Antibody Fv variants against the antitoxin HicB

The target is the antitoxin HicB from Pseudomonadota: MRYPIEVFWSEEDEGYIAVAPDLPGASAWGKTEAGAIKELRTAVELWIKAAKKVGNPIPKPSDRSDVNYSGKFLMRVPRRLHAELAHAAKSQGISLNQYVLYLLTKGHGERAKRAA

The starting Fv, numbered sequentially along each chain, is: VH: QVQLVQSGAEVKKPGASVKVSCKGSGYEFIYFLIHWVRQAPGQRLEWIGEINPYRGIAKYNQKFKGRVTLTVDISASTAYMELSSLRSEDTAVYYCARSFSPLSNGLRIWGQGTLVTVSS VL: DVVMTQSPLSLPVTPGEPASISCRSSQSLLNSKGKNLLNWYLQKPGQSPQLLIYGASDRASGVPDRFSGSGSGTDFTLKISRVEAEDVGVYYCMQLLHYPFTFGQGTKVEIK

This is the structural model for those sequences.
Amino acid sequence: MRYPIEVFWSEEDEGYIAVAPDLPGASAWGKTEAGAIKELRTAVELWIKAAKKVGNPIPKPSDRSDVNYSGKFLMRVPRRLHAELAHAAKSQGISLNQYVLYLLTKGHGERAKRAA
Amino acid sequence: QVQLVQSGAEVKKPGASVKVSCKGSGYEFIYFLIHWVRQAPGQRLEWIGEINPYRGIAKYNQKFKGRVTLTVDISASTAYMELSSLRSEDTAVYYCARSFSPLSNGLRIWGQGTLVTVSS
Amino acid sequence: DVVMTQSPLSLPVTPGEPASISCRSSQSLLNSKGKNLLNWYLQKPGQSPQLLIYGASDRASGVPDRFSGSGSGTDFTLKISRVEAEDVGVYYCMQLLHYPFTFGQGTKVEIK
């Protein structure tokens, strides 16, 4: 597994939580740090299988230089594009933010392939 | 300090729709699944479905498929459950709960519940 | 759907005495890694469910050791070694192996 992971103690869960920041919805719990990491490897495998099954793009692992980015930014788009994206997201039953994230991940991955 | 806070009680007429919100705080919302569970008065708990924040991937109890839609708004750290074509039998307290992936440690963190009353 | 059947459905108890609740599943809850995906919850009046036991036998953090879970496959038991007044409420078993996830009918524990 080449995805960065974060492990931390949770008072509310009274145990260790492990997450893969690049993979939304990949998380695990353990009584020990090692136990949480072991469960997270399973969570990552299942996450990737689910994404492949429905044809969703798989995010590339971040590297250490990415630690300085929050993952949040503001963009302004033409009004017509904004409306088209909002309509498309609604028709798929997801938020505008989720739909845009999907398109950015897909479009960026395809550009990288062509440049290679 | 990790908590799920749900929207307030709703009174609806048969045939209407209701949308219940579940706002997560004190943790990074996008790494966890949200489950929805309901309980009609004097009845057992009933699992409605779960949602993964990635592209809003949801799994539904087939009993509710076609009437329930689960969504998330990552920027607001909020999950939503919308139930349409309401019937009197849908009168219940609706709960959200957080889980890991896989289902380690079950459903430990629950919202406070939202009473939805459907009456003519 | 997997049917979860609890027994008894009503359990009046005297404080200090033991209590035992049975939960039977219509299908095995043992996964391929040898874990039983069966949880126990307590719902006190007016409250959200509280996790007591996960994996059939593991106590959730903060749960007193008078609570214990046992069983495997299709037959599971929750025991309270000495019931206290704070233990009143409805106990549910829940299976988490087969979609849709399902709950037992509940067992109402009350002081007689």

All structures and binding effects described here are computed, not measured.

Design 1 is heavy-chain P53F/S101Y. P53, in CDR-H2, rests against target P24 and G25, while S101, in CDR-H3, shares a backbone hydrogen bond with target S27. The pair scores below the start, which remains the incumbent. Its binding pose is too uncertain for contacts to explain the loss or assign it to either replacement.

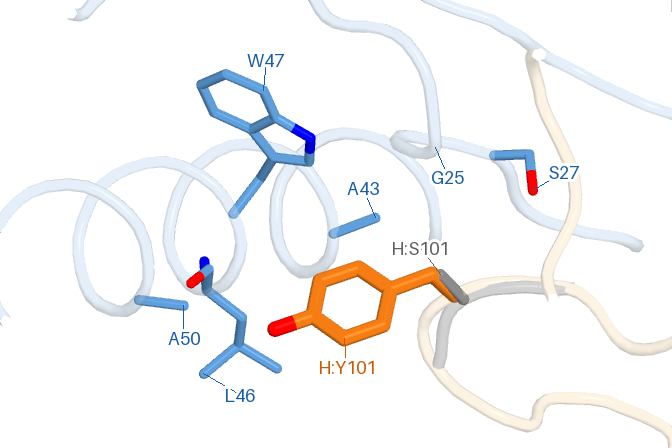
Heavy-chain S101Y, with the old side chain gray, the new one orange and target residues including S27, L46 and W47 blue. Dashes in these pictures mark polar contacts in a single prediction; only those that persist from model to model count as bonds in the text.

Design 2 is heavy-chain R55Q/P102S. R55, in CDR-H2, only grazes target N56, I94 and Q98, and P102, in CDR-H3, touches target A43. Together the replacements are predicted to boost binding, and this becomes the incumbent. Q55 lies against target W47 and hydrogen bonds to its backbone. S102 meets target A28 and E39 and forms a backbone hydrogen bond with S27. Heavy-chain I57 also reaches target A50, though heavy-chain V2 loses a bond to target E12. Serine has the backbone NH that proline lacks, which may improve pairing with the target strand, but either replacement could account for the gain.

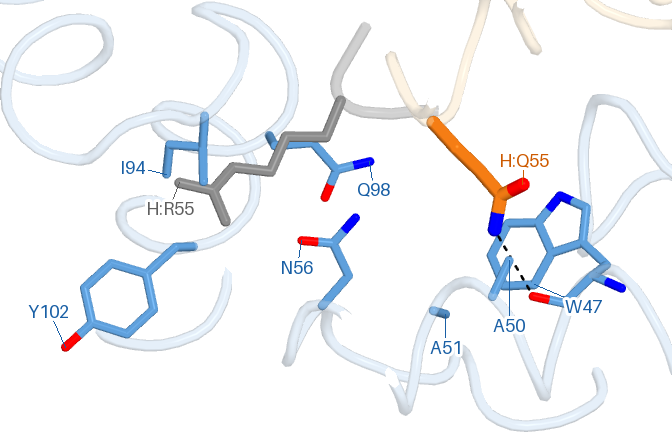
Heavy-chain R55Q with target W47, A50, N56, I94 and Q98.

Design 3, heavy-chain Q55F/S101F, replaces two side chains that hydrogen bond to the target backbone, Q55 at W47 and S101 at G25 and S27. It scores about level with the incumbent. F55 spreads over target W47, A50, A51 and V54, and F101 meets A43, L46 and W47 on the same helix. The added hydrophobic contact may only repay the lost hydrogen bonds, which include one between heavy-chain I30 and target G25.

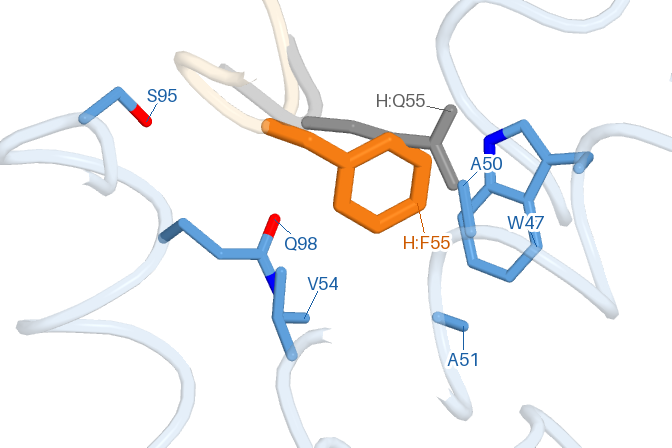
Heavy-chain Q55F with target W47, A50, A51 and V54.

Design 4 is heavy-chain E28D/F100L. E28, in CDR-H1, forms a salt bridge with target K72, and F100, in CDR-H3, covers target D13, I17, S27, A28 and W29. This is expected to be a weaker binder than the incumbent. D28 has no stable partner, and L100 no longer touches target D13. Both side chains probably lack reach, though their effects cannot be separated.

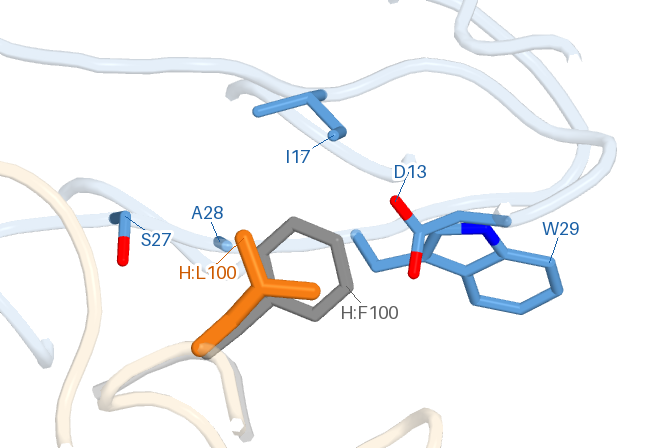
Heavy-chain F100L with target D13, I17, S27, A28 and W29.

Design 5 makes one replacement, light-chain S61D, at a CDR-L2 serine that hydrogen bonds to the side chain and backbone of target E14. The change is expected to hurt and is dropped. D61 stays close to E14 without those bonds, and the two negative charges likely repel.

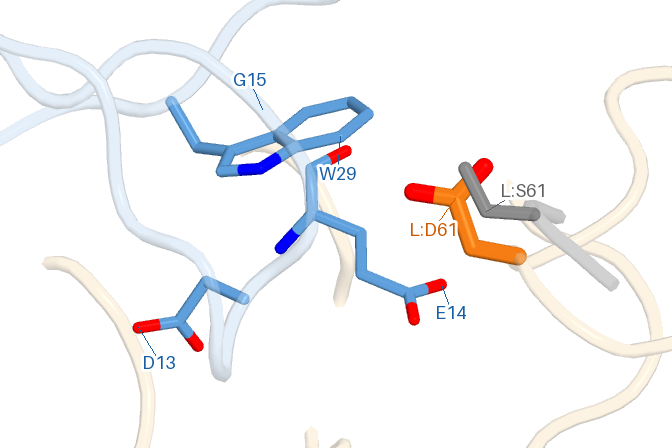
Light-chain S61D with target D13, E14 and G15.

Design 6 is heavy-chain Q55H/N105Y. Q55 bonds to the backbone of target W47, and N105, in CDR-H3, leans on target W29. It scores below the incumbent. Each new ring touches the same tryptophan as its predecessor, but the hydrogen bond is gone, as is the contact between heavy-chain I57 and target A50. That points to position 55 without isolating it.

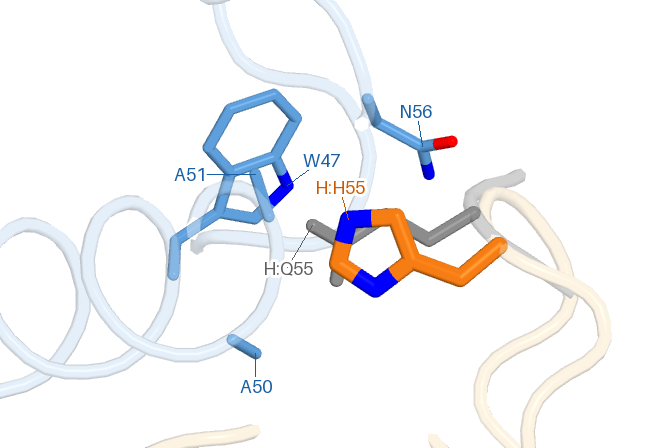
Heavy-chain Q55H with target W47, A50, A51 and N56.

Design 7, heavy-chain S101M, removes the hydroxyl that bonds to the backbone of target G25 and S27. Predicted binding is essentially unchanged, and the incumbent stays. M101 keeps the backbone pairing with S27 and extends to target A43, L46 and W47, apparently an even trade of polar for hydrophobic contact.

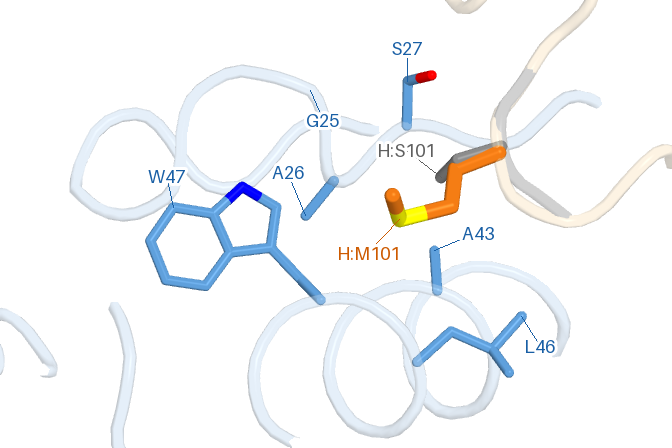
Heavy-chain S101M with target G25, S27, A43, L46 and W47.

Design 8 combines heavy-chain N105Y, beside target W29, with light-chain K35N, at a CDR-L1 lysine that forms a salt bridge with target E39. It scores on a par with the incumbent and is not kept. Y105 still touches W29, while N35 has no lasting contact. Either the salt bridge matters little or the tyrosine makes up for it.

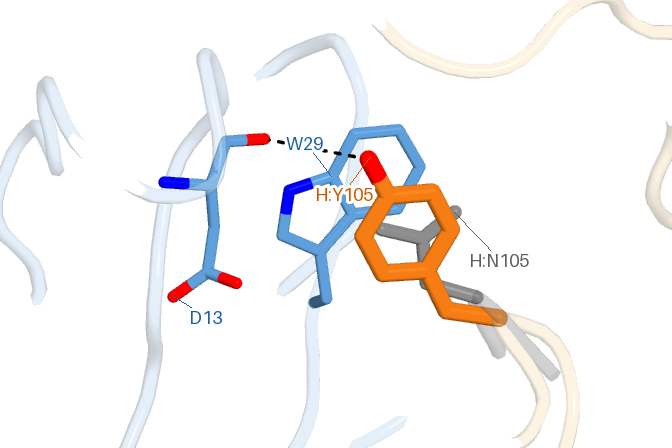
Heavy-chain N105Y with target D13 and W29.

Design 9, heavy-chain N105L, changes only the asparagine beside target W29. It is expected to be a stronger binder and becomes the incumbent. L105 touches the same tryptophan and adds no new partner. A nonpolar side chain probably suits the indole better than an amide, which is costly to take out of water.

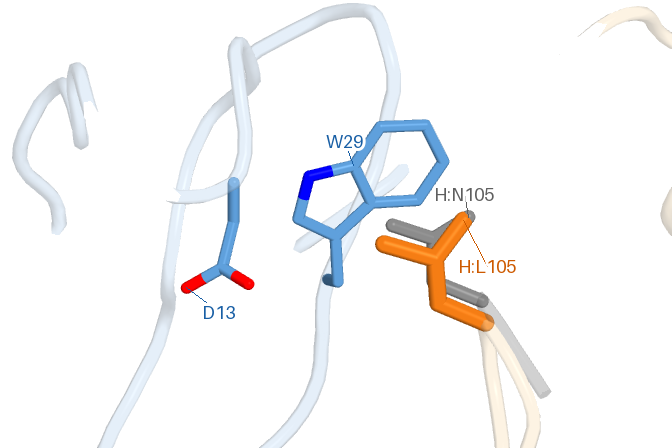
Heavy-chain N105L with target D13 and W29.

Design 10 is heavy-chain F32N/Q55F. F32, in CDR-H1, brushes target I17, G25 and S27, and Q55 holds its bond to target W47. The pair is expected neither to help nor to hurt, so the incumbent stands. N32 skims only target S27, while F55 again covers the target helix from W47 to V54. That coverage may be offset by losing the W47 bond and contacts made by heavy-chain I30, Y31 and I57.

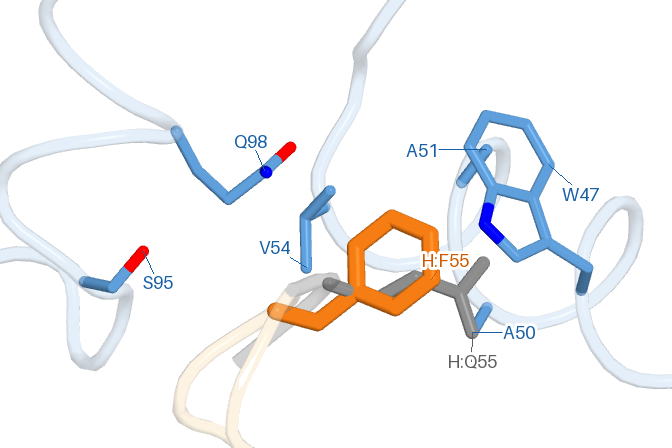
Heavy-chain Q55F with target W47, A50, V54, S95 and Q98.

Design 11 pairs heavy-chain S104K, in CDR-H3, with light-chain Y54K, in the framework. Both original residues contact target W29, and S104 also hydrogen bonds to its backbone. The combination is predicted to diminish binding sharply. Both lysines still touch W29, but the bond is lost. K104 reaches target E39, whose salt bridge shifts from light-chain K35 to K33. Two added positive charges likely make poor neighbors for the indole, although neither is tested alone.

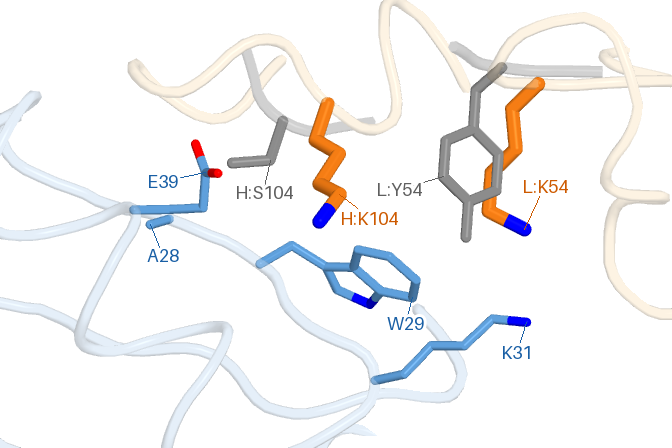
Heavy-chain S104K and light-chain Y54K with target A28, W29, K31 and E39.

Design 12 is heavy-chain E28R/S101G. In the incumbent, E28 has only marginal contact with target K72, and the S101 hydroxyl bonds to target G25 and S27. This design scores above the incumbent and takes its place. R28 finds no steady partner, G101 keeps its backbone bonds to target S27, and heavy-chain N52 gains a hydrogen bond to the backbone of target P24. Glycine may let the loops settle more comfortably, or the charge reversal may act at a distance; the pair does not distinguish these.

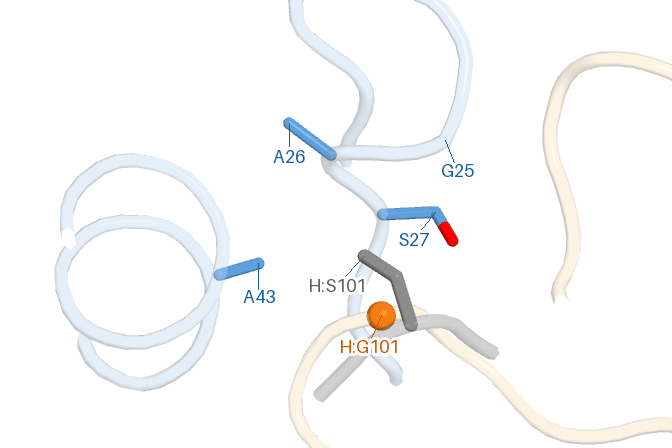
Heavy-chain S101G with target G25, A26, S27 and A43.

Design 13, heavy-chain R28H/Q55F, replaces that unpartnered arginine and the glutamine bonded to target W47. It scores far below the incumbent. H28 also lacks a partner. F55 touches target W47, A51 and N56, the hydrogen bond is lost, and heavy-chain I57 leaves target A50. The ring misses target A50 and V54 here and so may compensate less than before, but the contacts do not fully explain so large a drop, and R28H may contribute.

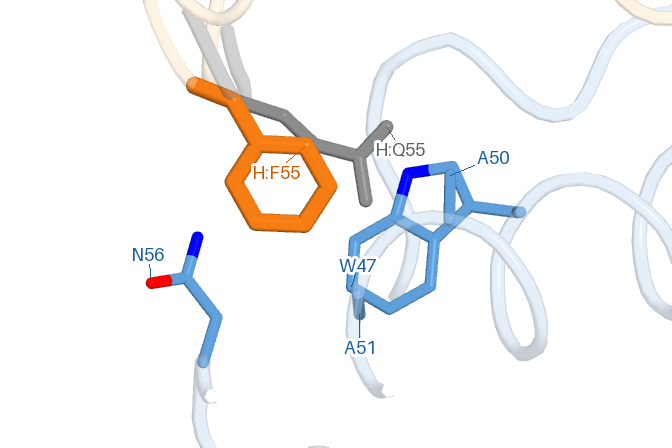
Heavy-chain Q55F with target W47, A50, A51 and N56.

Design 14 is heavy-chain F32G/S102Y. F32 lightly contacts target I17, G25 and S27, while S102 pairs with target S27 and sits against A28, E39 and A43. The result is expected to be a much weaker binder than the incumbent. G32 only grazes target S27. Y102 keeps the backbone bond but exchanges target A28 for T42, and heavy-chain Y31 leaves target P24. Tyrosine may be too bulky between strand and helix, glycine may loosen CDR-H1, or both.

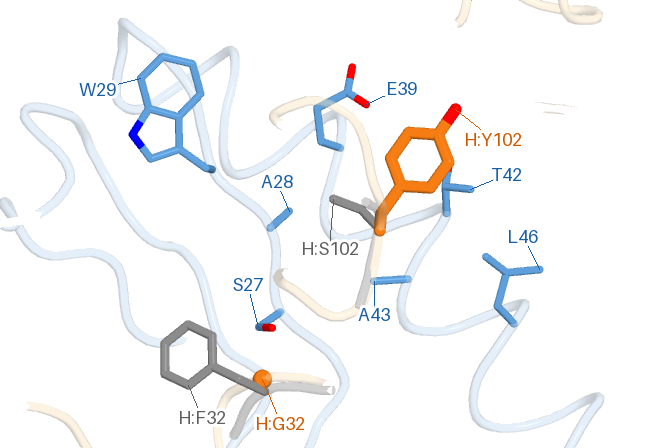
Heavy-chain F32G/S102Y with target S27, A28, E39, T42 and A43.

The best overall is design 12, which carries heavy-chain E28R/R55Q/S101G/P102S/N105L and scores far above the start: VH: QVQLVQSGAEVKKPGASVKVSCKGSGYRFIYFLIHWVRQAPGQRLEWIGEINPYQGIAKYNQKFKGRVTLTVDISASTAYMELSSLRSEDTAVYYCARSFGSLSLGLRIWGQGTLVTVSS VL: DVVMTQSPLSLPVTPGEPASISCRSSQSLLNSKGKNLLNWYLQKPGQSPQLLIYGASDRASGVPDRFSGSGSGTDFTLKISRVEAEDVGVYYCMQLLHYPFTFGQGTKVEIK

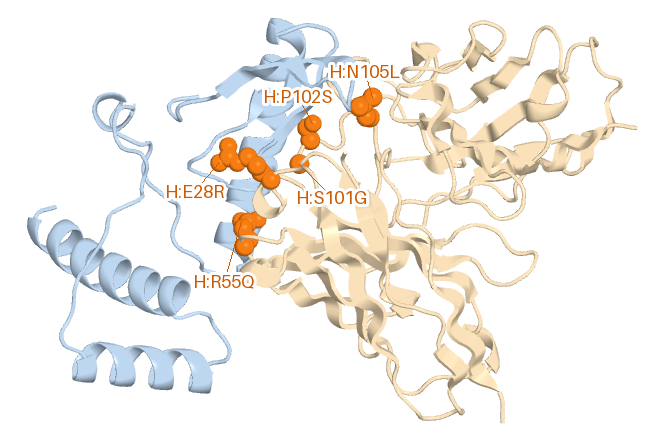
The whole final complex, with the target pale blue, the binder pale orange and side chains that differ from the start as orange spheres.

The predictions favor a CDR-H3 that hydrogen bonds along the target strand from S27 to W29, with an aromatic residue at heavy-chain 100 and small residues at 101, 102 and 104. Methionine is tolerated at 101 but brings no gain. Target W29 is best served by uncharged neighbors, including light-chain Y54 and heavy-chain L105, the only improvement isolated by a single replacement.

Around this core, heavy-chain I30, Y31, N52 and Y54 hold the target loop at P24, and heavy-chain Q55 supplies a hydrogen bond to target W47 that no design with a ring there improves on. Acidic target residues E12, D13 and E14 are met by heavy-chain R98 and R108 and the neutral hydroxyl of light-chain S61. The predictions argue against an acid beside target E14 and, on the less direct evidence of paired replacements, against lysines around target W29, proline or a bulky ring at heavy-chain 102, and glycine at heavy-chain 32.